# Substitutions in a minibinder against a Hymenobacter AAA family ATPase

The target ATPase: MIIAFSGKIGSGKSSVSAAVADVLNLPWVSFGDYVRKQARAQELEPTREHLQDLGQKLLRADAEAFCKAVLSQTPDWENGIVVDGVRHSDVLHIIKRLINQQQLIHIHLELNEPLREARVISREGVVEECEQIRMNNHPTEEQVSGLLPSIADIVVSSTGPLDIVVEKVKTGIESLLTHNPVKDLDSERH

The starting binder, 64 residues: ESIAERFRRFLASLSRDQLREFREILRNDDDDEARLKARLARFFYKNKIPVSVDDLEAFVLIFQ

Backbone model:
């Protein structure tokens, strides 16, 4: 069983995905962690902009090789893995192809929109709203706000206690497993 | 209430054994941010410590 997590910056995806991996007794890997390791190997300063640019470059150069490299951080990942930090639907399509007939479950973590807006505004309090919109439009984040939540198998609010959010994710997974792969996001989402 | 006040209240809620384990997680210098978050989330969940996802994410920033 392969479980992929997506979510906006500040959604808590790494914290929730790691706790879910522990509960399911599965290994955990992260696209963001891999990109940071690659930046370190290239002696690139790990600024947000540099990491976003490097991640996009790796995806554009060879998306399949990028996905394989991230997954291969864990031996025997085909037997089950939790993958954190999915930012592009192409990654989901590649993973689904690589795992053949195994089930891929895509989970999107979402903040309550009023709370998320308040945190973003507070964090960027010296930046005008127009400049904030331009800064938030980096290509690597485009799908996280629109496409990924719309195609996810499970959308869970990350607001509140960690144990409650983890239980919501577990319940959603159990529900999908009882209704089987027919509800899977189909291959028509090219 | 500030994130620092919530963090201090969190620390006061830990047993001595839990606090020792928490400090060992923070001493691991080889972890990047994502792995630190993962270890802390597992610590909170394993020990059944009531923490919000937001507070967990913010606590990591206090130690960075």
């Amino acid at each position: 069983m392969i479980i992929a997590f997506s979510g906006k910056i500040g959604s808590g995806k790494s914290s929730v995905s790691a706790a879910v991996a522990d509960v399911l007794n599965l290994p955990w890997v992260s696209f963001g962690d891999y990109v940071r390791k690659q930046a370190r190997a290239q002696e690139l300063e790990p600024t947000r902009e540099h990491l976003q640019d490097l991640g996009q470059k790796l995806l554009r150069a060879d998306a399949e090789a990028f996905c394989k490299a991230v997954l291969s951080q864990t031996p025997d990942w085909e037997n089950g893995i939790v993958v954190d930090g999915v930012r592009h639907s192409d990654v989901l399509h590649i993973i689904k192809r690589l795992i053949n007939q195994q089930q891929l479950i895509h989970i999107h973590l979402e903040l309550n929109e009023p709370l998320r807006e308040a945190r973003v505004i507070s964090r960027e309090g010296v930046v005008e709203e127009c400049e904030q919109i331009r800064m938030n439009n980096h290509p690597t984040e485009e799908q996280v706000s629109g496409l990924l939540p719309s195609i996810a198998d499970i959308v869970v609010s990350s607001t509140g206690p960690l144990d409650i959010v983890v239980e919501k994710v577990k319940t959603g997974i159990e529900s999908l497993l009882t209704h089987n792969p027919v509800k899977d996001l189909d291959s028509e989402r090219h | 209430e500030s994130i620092a006040e919530r963090f201090r209240r969190f620390l006061a809620s830990l047993s001595r054994d839990q606090l020792r384990e928490f400090r060992e997680i923070l001493r691991n210098d080889d972890d990047d941010e994502a792995r630190l978050k993962a270890r802390l989330a597992r610590f909170f969940y394993k020990n059944k410590i009531p923490v919000s996802v937001d507070d967990l994410e913010a606590f990591v920033l206090i130690f960075q």

The target site spans G10 through V23, strand residues W28 and S30, a charged patch including D33, R36 and R48, and a partly hydrophobic stretch from S158 to V166. Nothing here is measured: all structures and effects on binding are computed. Each mutant is made from the best design so far, the template, and compared with it.

## Mutant 1

How do S52Q, D54I and E57G affect the bound state? Its predicted stability is about the same, so the template stays. These substitutions remove two acids from helix 4 and alter the preceding loop, but neither design docks reliably enough to interpret contacts.

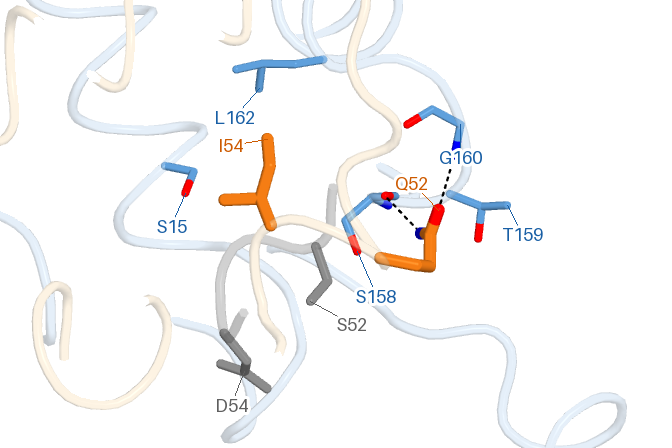
S52Q and D54I near target S15, G160 and L162, with old side chains gray, new ones orange and target residues blue. Only one of the repeated predictions is pictured each time, with dashes for its possible hydrogen bonds; only those that persist from model to model count as bonds in the text.

## Mutant 2

In the model, do A38P and E57D tighten or loosen the complex? They loosen it. Proline may disrupt helix 3, while aspartate shortens a helix 4 acid, but without a dependable pose the cause stays open.

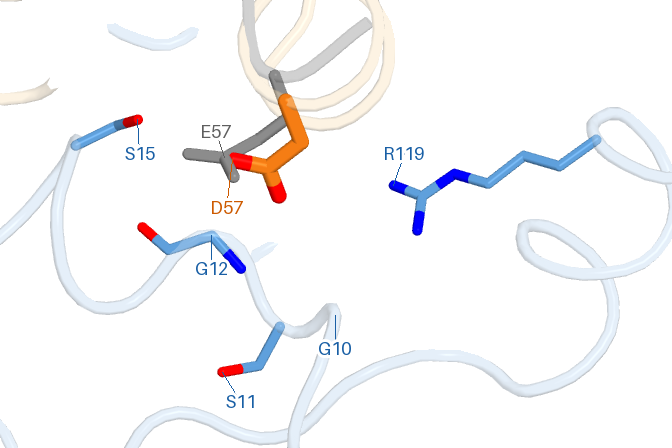
E57D near target G10, G12, S15 and R119.

## Mutant 3

Were the binder to carry L56A and E57A, how would it fare? Likely worse than the template. Helix 4 gives up a hydrophobic side chain and a charge, though its placement is too uncertain to explain the decline.

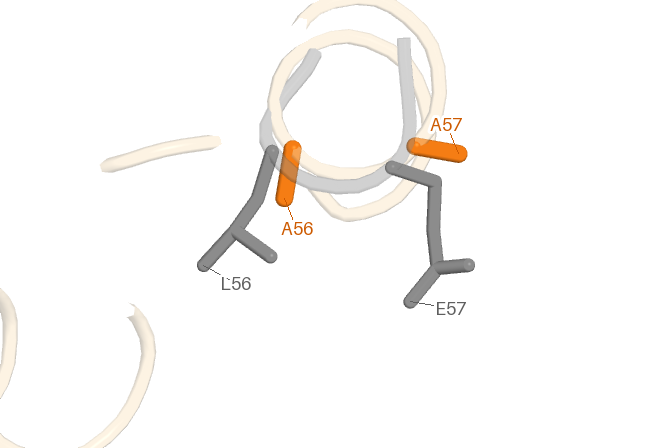
L56A and E57A, with no target residue close enough to draw.

## Mutant 4

If built, would the A41K and F44Y mutant beat the template? Probably not; it is predicted to fall short. Both substitutions add bulk and polarity to helix 3, but there are again no trustworthy contacts to examine.

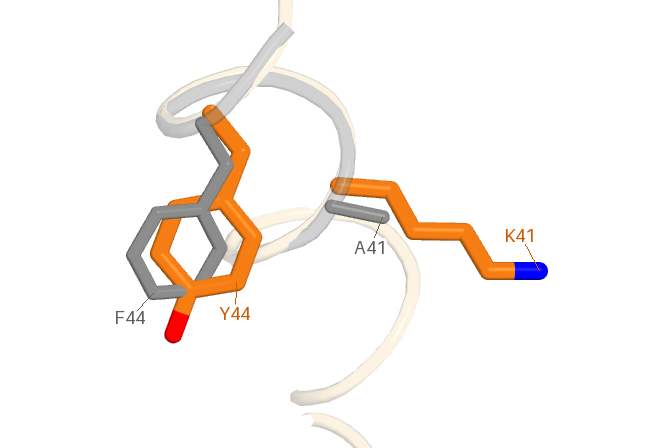
A41K and F44Y, with no target residue within drawing range.

## Mutant 5

Does D32G affect binding? It seems to: predicted binding improves greatly, and this becomes the template. The binder now adopts a credible pose, with loop residue G32 just brushing target R36. Since glycine contributes so little contact, the gain may come from relaxing the loop or removing an acid that would face target D33.

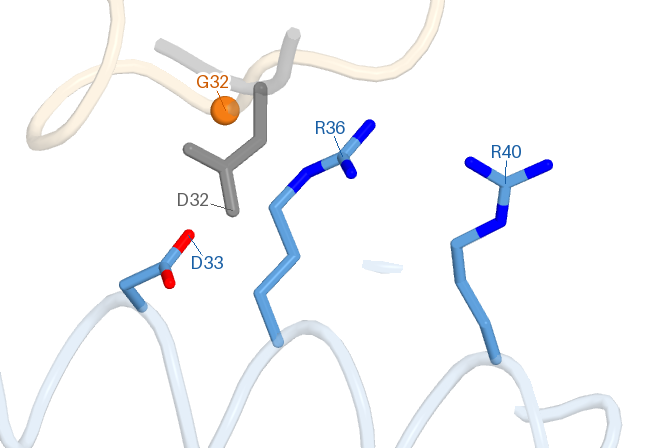
D32G near target D33, R36 and R40.

## Mutant 6

What does A41L do to the bound state? The modelled state is strongly destabilised. In helix 3, A41 rests against target S15; with leucine, no reliable pose remains. The helix probably lies too close to the target here to accommodate a large side chain.

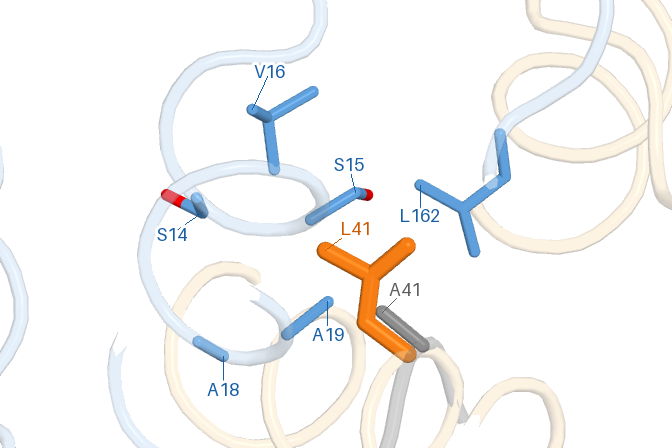
A41L overlaid on the earlier pose, near target S15, A19 and L162.

## Mutant 7

Does G32S tighten or loosen the modelled complex? Neither, so the template keeps glycine. Where G32 only grazes target R36, serine lies against target D33 and R36 and hydrogen bonds to D33. These additions may merely repay the cost of taking polar groups out of water.

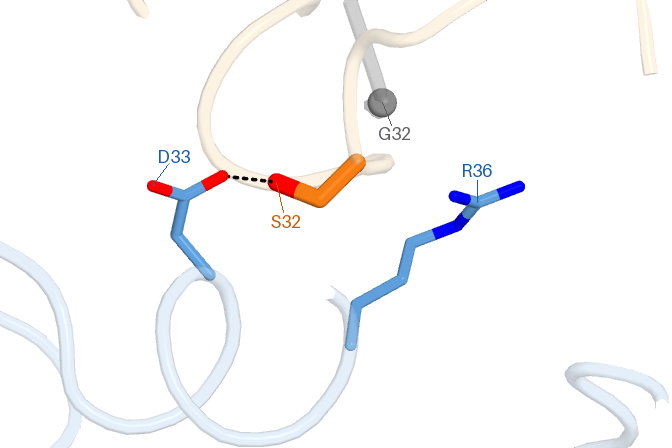
G32S near target D33 and R36.

## Mutant 8

How would a binder carrying D31E and K37R fare? Likely far worse than the template. Loop position 31 stays peripheral, skimming target D33 as well as R36, and helix 3 position 37 still meets target S14. Farther away, binder V53 loses contact with target V165. Both charges are conserved, so added bulk may be shifting the binder, but neither substitution is tested alone.

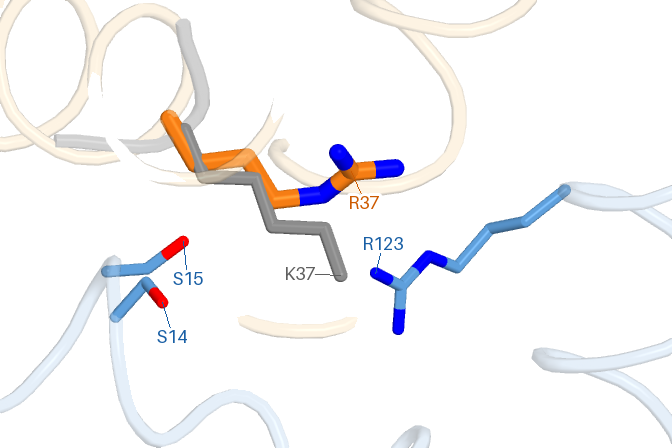
K37R near target S14, S15 and R123.

## Mutant 9

Would the A34D and F44L mutant beat the template at binding? The prediction is yes, and both substitutions carry forward. In helix 3, lightly touching A34 becomes an aspartate that hydrogen bonds to target S14 and S30, while position 44 remains at the fringe of target L162.

The new bonds plausibly outweigh the nearby negative charge of target D84 and two lost contacts, binder V51 with target L162 and binder E57 with target S15. F44L may also contribute.

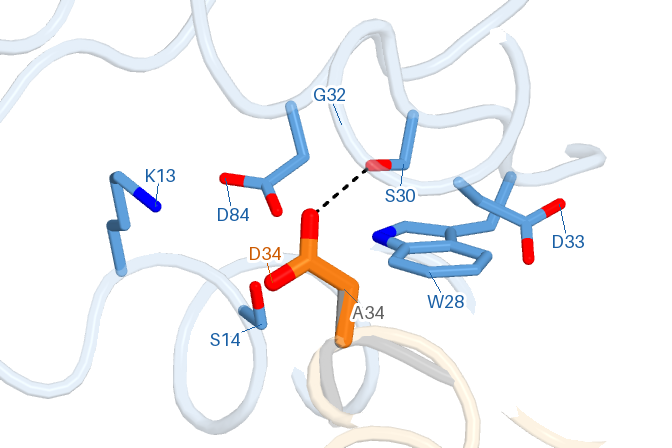
A34D near target K13, S14, S30 and D84.

## Mutant 10

Do R42K and D54L affect binding? They do not appear to in the model, and the template stays. In helix 3, lysine keeps arginine's packing against target A18 and D22 but loses the salt bridge to D22. In helix 4, leucine trades a salt bridge with target R119 for a glancing contact with target L111. Neither bridge seems essential.

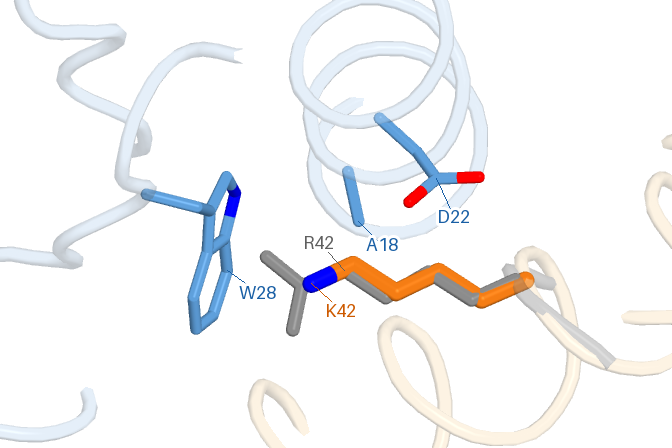
R42K near target A18, D22 and W28.

## Mutant 11

How would you characterise the impact of E33Q, R42A and D54V? The predicted bound state is greatly destabilised. The substitutions remove salt bridges to target R48, D22 and R119, respectively. Q33 in helix 3 keeps only faint contacts, positions 42 and 54 keep no steady ones, and binder R35 loses its bridge to target D33.

Mutant 10 tolerates losing two of these bridges, which casts suspicion on E33Q, the lost packing at position 42, or the accumulated losses.

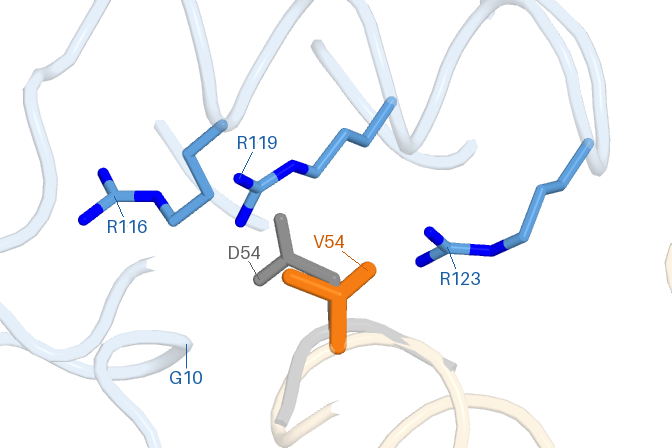
D54V near target R116, R119 and R123.

## Mutant 12

Do L44M and V53I tighten or loosen the complex? Neither; its modelled strength is about unchanged, and neither is kept. Position 44 loses its marginal contact with target L162. In helix 4, isoleucine retains valine's backbone hydrogen bond with target G160 and its packing against target L162 and V165, adding target V16 and S158. Valine may already fill this spot adequately.

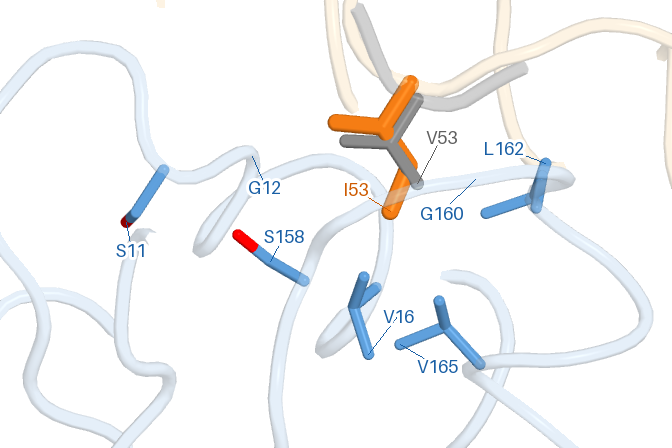
V53I near target V16, S158, G160, L162 and V165.

## Mutant 13

Were the binder to carry R42W, how would it compare? Likely on par with the template, which stays. Tryptophan gives up the salt bridge to target D22 but still covers target A18 and D22, reaches target W28 and hydrogen bonds to the A18 backbone. As with lysine, a side chain large enough to cover this surface seems sufficient.

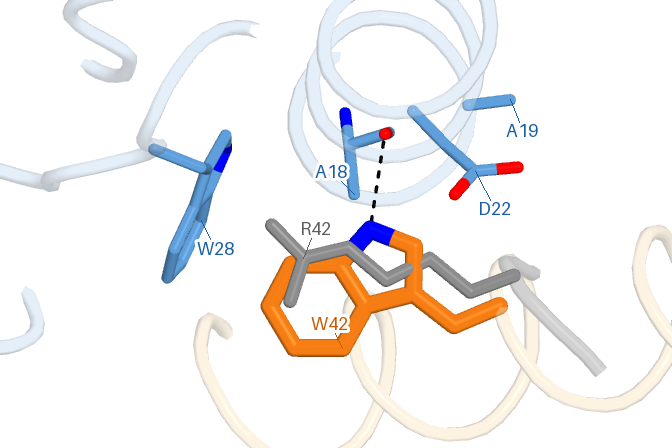
R42W near target A18, D22 and W28.

## Mutant 14

If built, would the G32S and D54E mutant outdo the template? Most likely, according to the model, and it becomes the new template. Serine again hydrogen bonds to target D33. The longer acid at position 54 leaves its salt bridge with target R119 to touch target T159 and hydrogen bond to the target G160 backbone.

Binder D34 also gains a salt bridge with target K13, and binder S52 meets target G160. G32S alone is neutral on an earlier template, which points toward D54E or the combination.

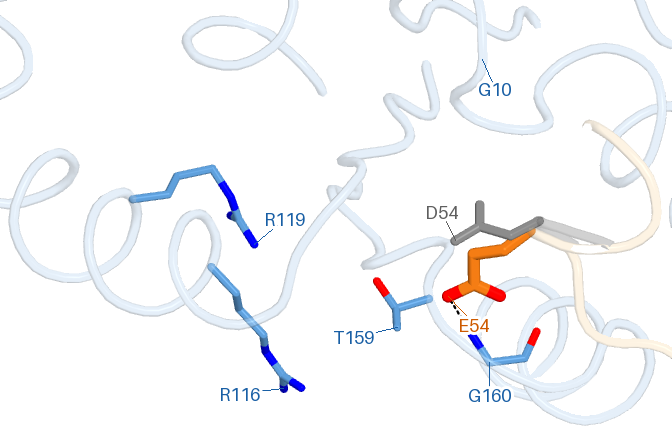
D54E near target R119, T159 and G160.

## Mutant 15

Do D29W and D30E change how well the binder binds? The prediction suggests not, so neither is kept. Loop position 29 has no lasting target contact with either side chain. Position 30 swaps a salt bridge with target R40 for a backbone hydrogen bond to target R36, perhaps an even trade.

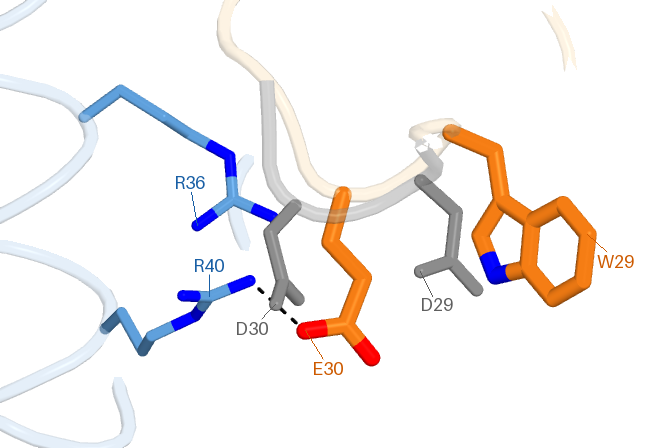
D29W and D30E near target R36 and R40.

## Mutant 16

What impact do K37A, A41G and L56I have on the bound state? It is predicted to be stabilised, and all three enter the template. In helix 3, K37 and A41 lie against target S14 and S15, respectively, whereas their smaller replacements only skim that region. In helix 4, position 56 moves from target S15 to L162, a suitably hydrophobic partner for isoleucine.

Relief of crowding would fit the setbacks with larger residues in mutants 4, 6 and 8, though no single substitution can take the credit.

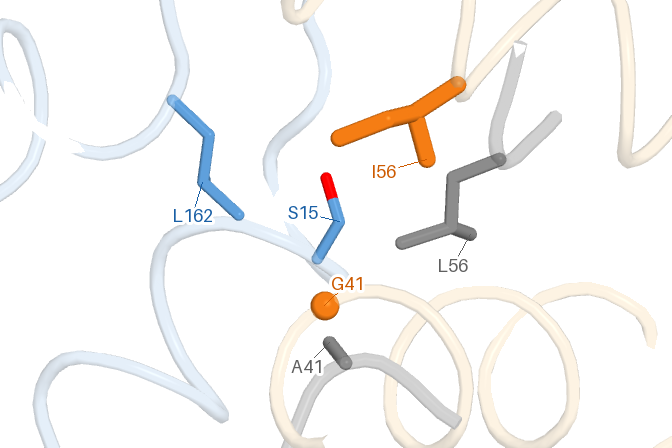
L56I and A41G near target S15 and L162.

## Mutant 17

In the model, do R42M, Y45R and V53I tighten or loosen the complex? They loosen it. Methionine still touches target D22 but loses the salt bridge and the contact with target A18. In helix 3, Y45 covers target A19, V23, D163 and V166; arginine bridges to D163 and reaches target L162 but abandons V23 and V166. Position 53 loses target V165.

Since V53I is tolerated in mutant 12, poorer packing along helix 3 is a plausible cause.

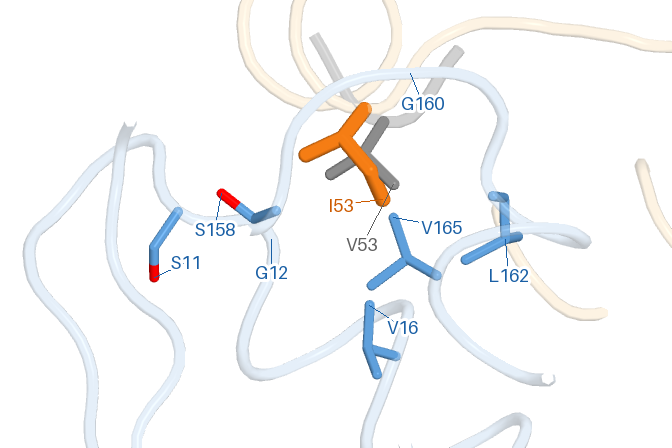
V53I near target S158, G160, L162 and V165.

## Mutant 18

How would the binder fare with D30W, S32W and E54V? Likely worse than the template. In the loop, position 30 shifts its backbone hydrogen bond from target R40 to R36, and W32 gives up serine's bond to target D33 to lie against target G32, R36 and L51. Position 54 moves from target R119, where it rests in this template, to target L111 and E113.

Binder D34 and S52 also lose packing against target S14 and G160, respectively, suggesting that the substitutions together unseat the interface.

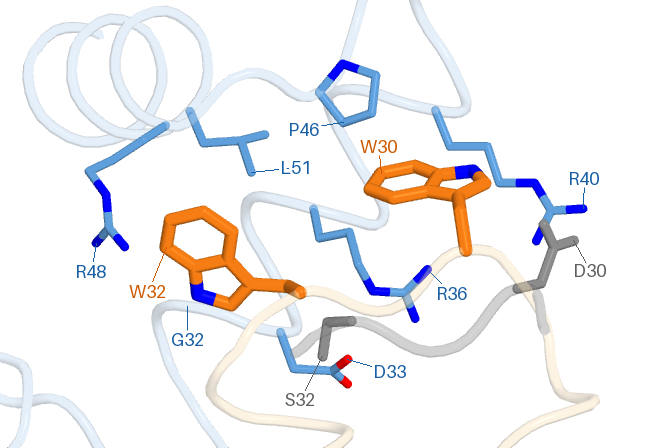
S32W and D30W near target D33, R36, R40 and L51.

## What the target wants

The best design is mutant 16: ESIAERFRRFLASLSRDQLREFREILRNDDDSEDRLAARLGRFLYKNKIPVSVEDIEAFVLIFQ

It carries D32S, A34D, K37A, A41G, F44L, D54E and L56I, has a confidently modelled interface, and is predicted to bind far better than the start.

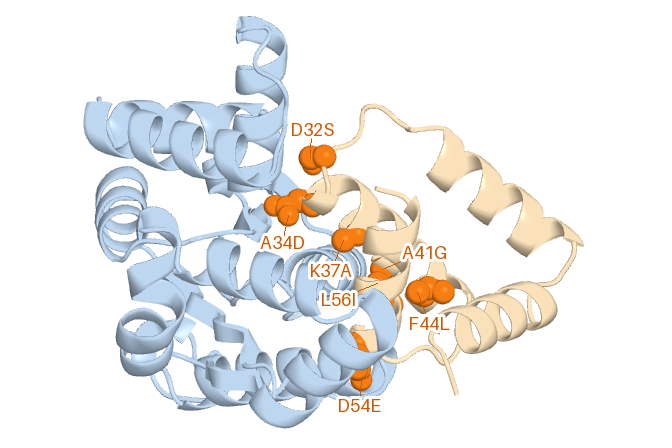
The final complex, with the target pale blue, the binder pale orange and substituted side chains as orange spheres.

At the polar end of the site, the predictions favor glycine or serine at binder position 32, followed by charged partners: E33 for target R48, D34 for target K13, S14 and S30, and R35 for target D33. Facing target S14 and S15, they favor small residues at binder positions 37 and 41.

Farther along, they favor a large side chain at binder position 42 covering target A18 and D22, and tyrosine at 45 against target V23 and V166. Binder V53 and I56 supply hydrophobic contact with target L162, while the backbones of binder V51 and V53 pair with target L162 and G160. Glutamate appears to suit position 54.

The predictions argue against aspartate at binder position 32 and bulk at 41. Less certainly, because the substitutions come in groups, they discourage enlarging position 37, putting tryptophans at 30 and 32, or stripping several charged contacts at once.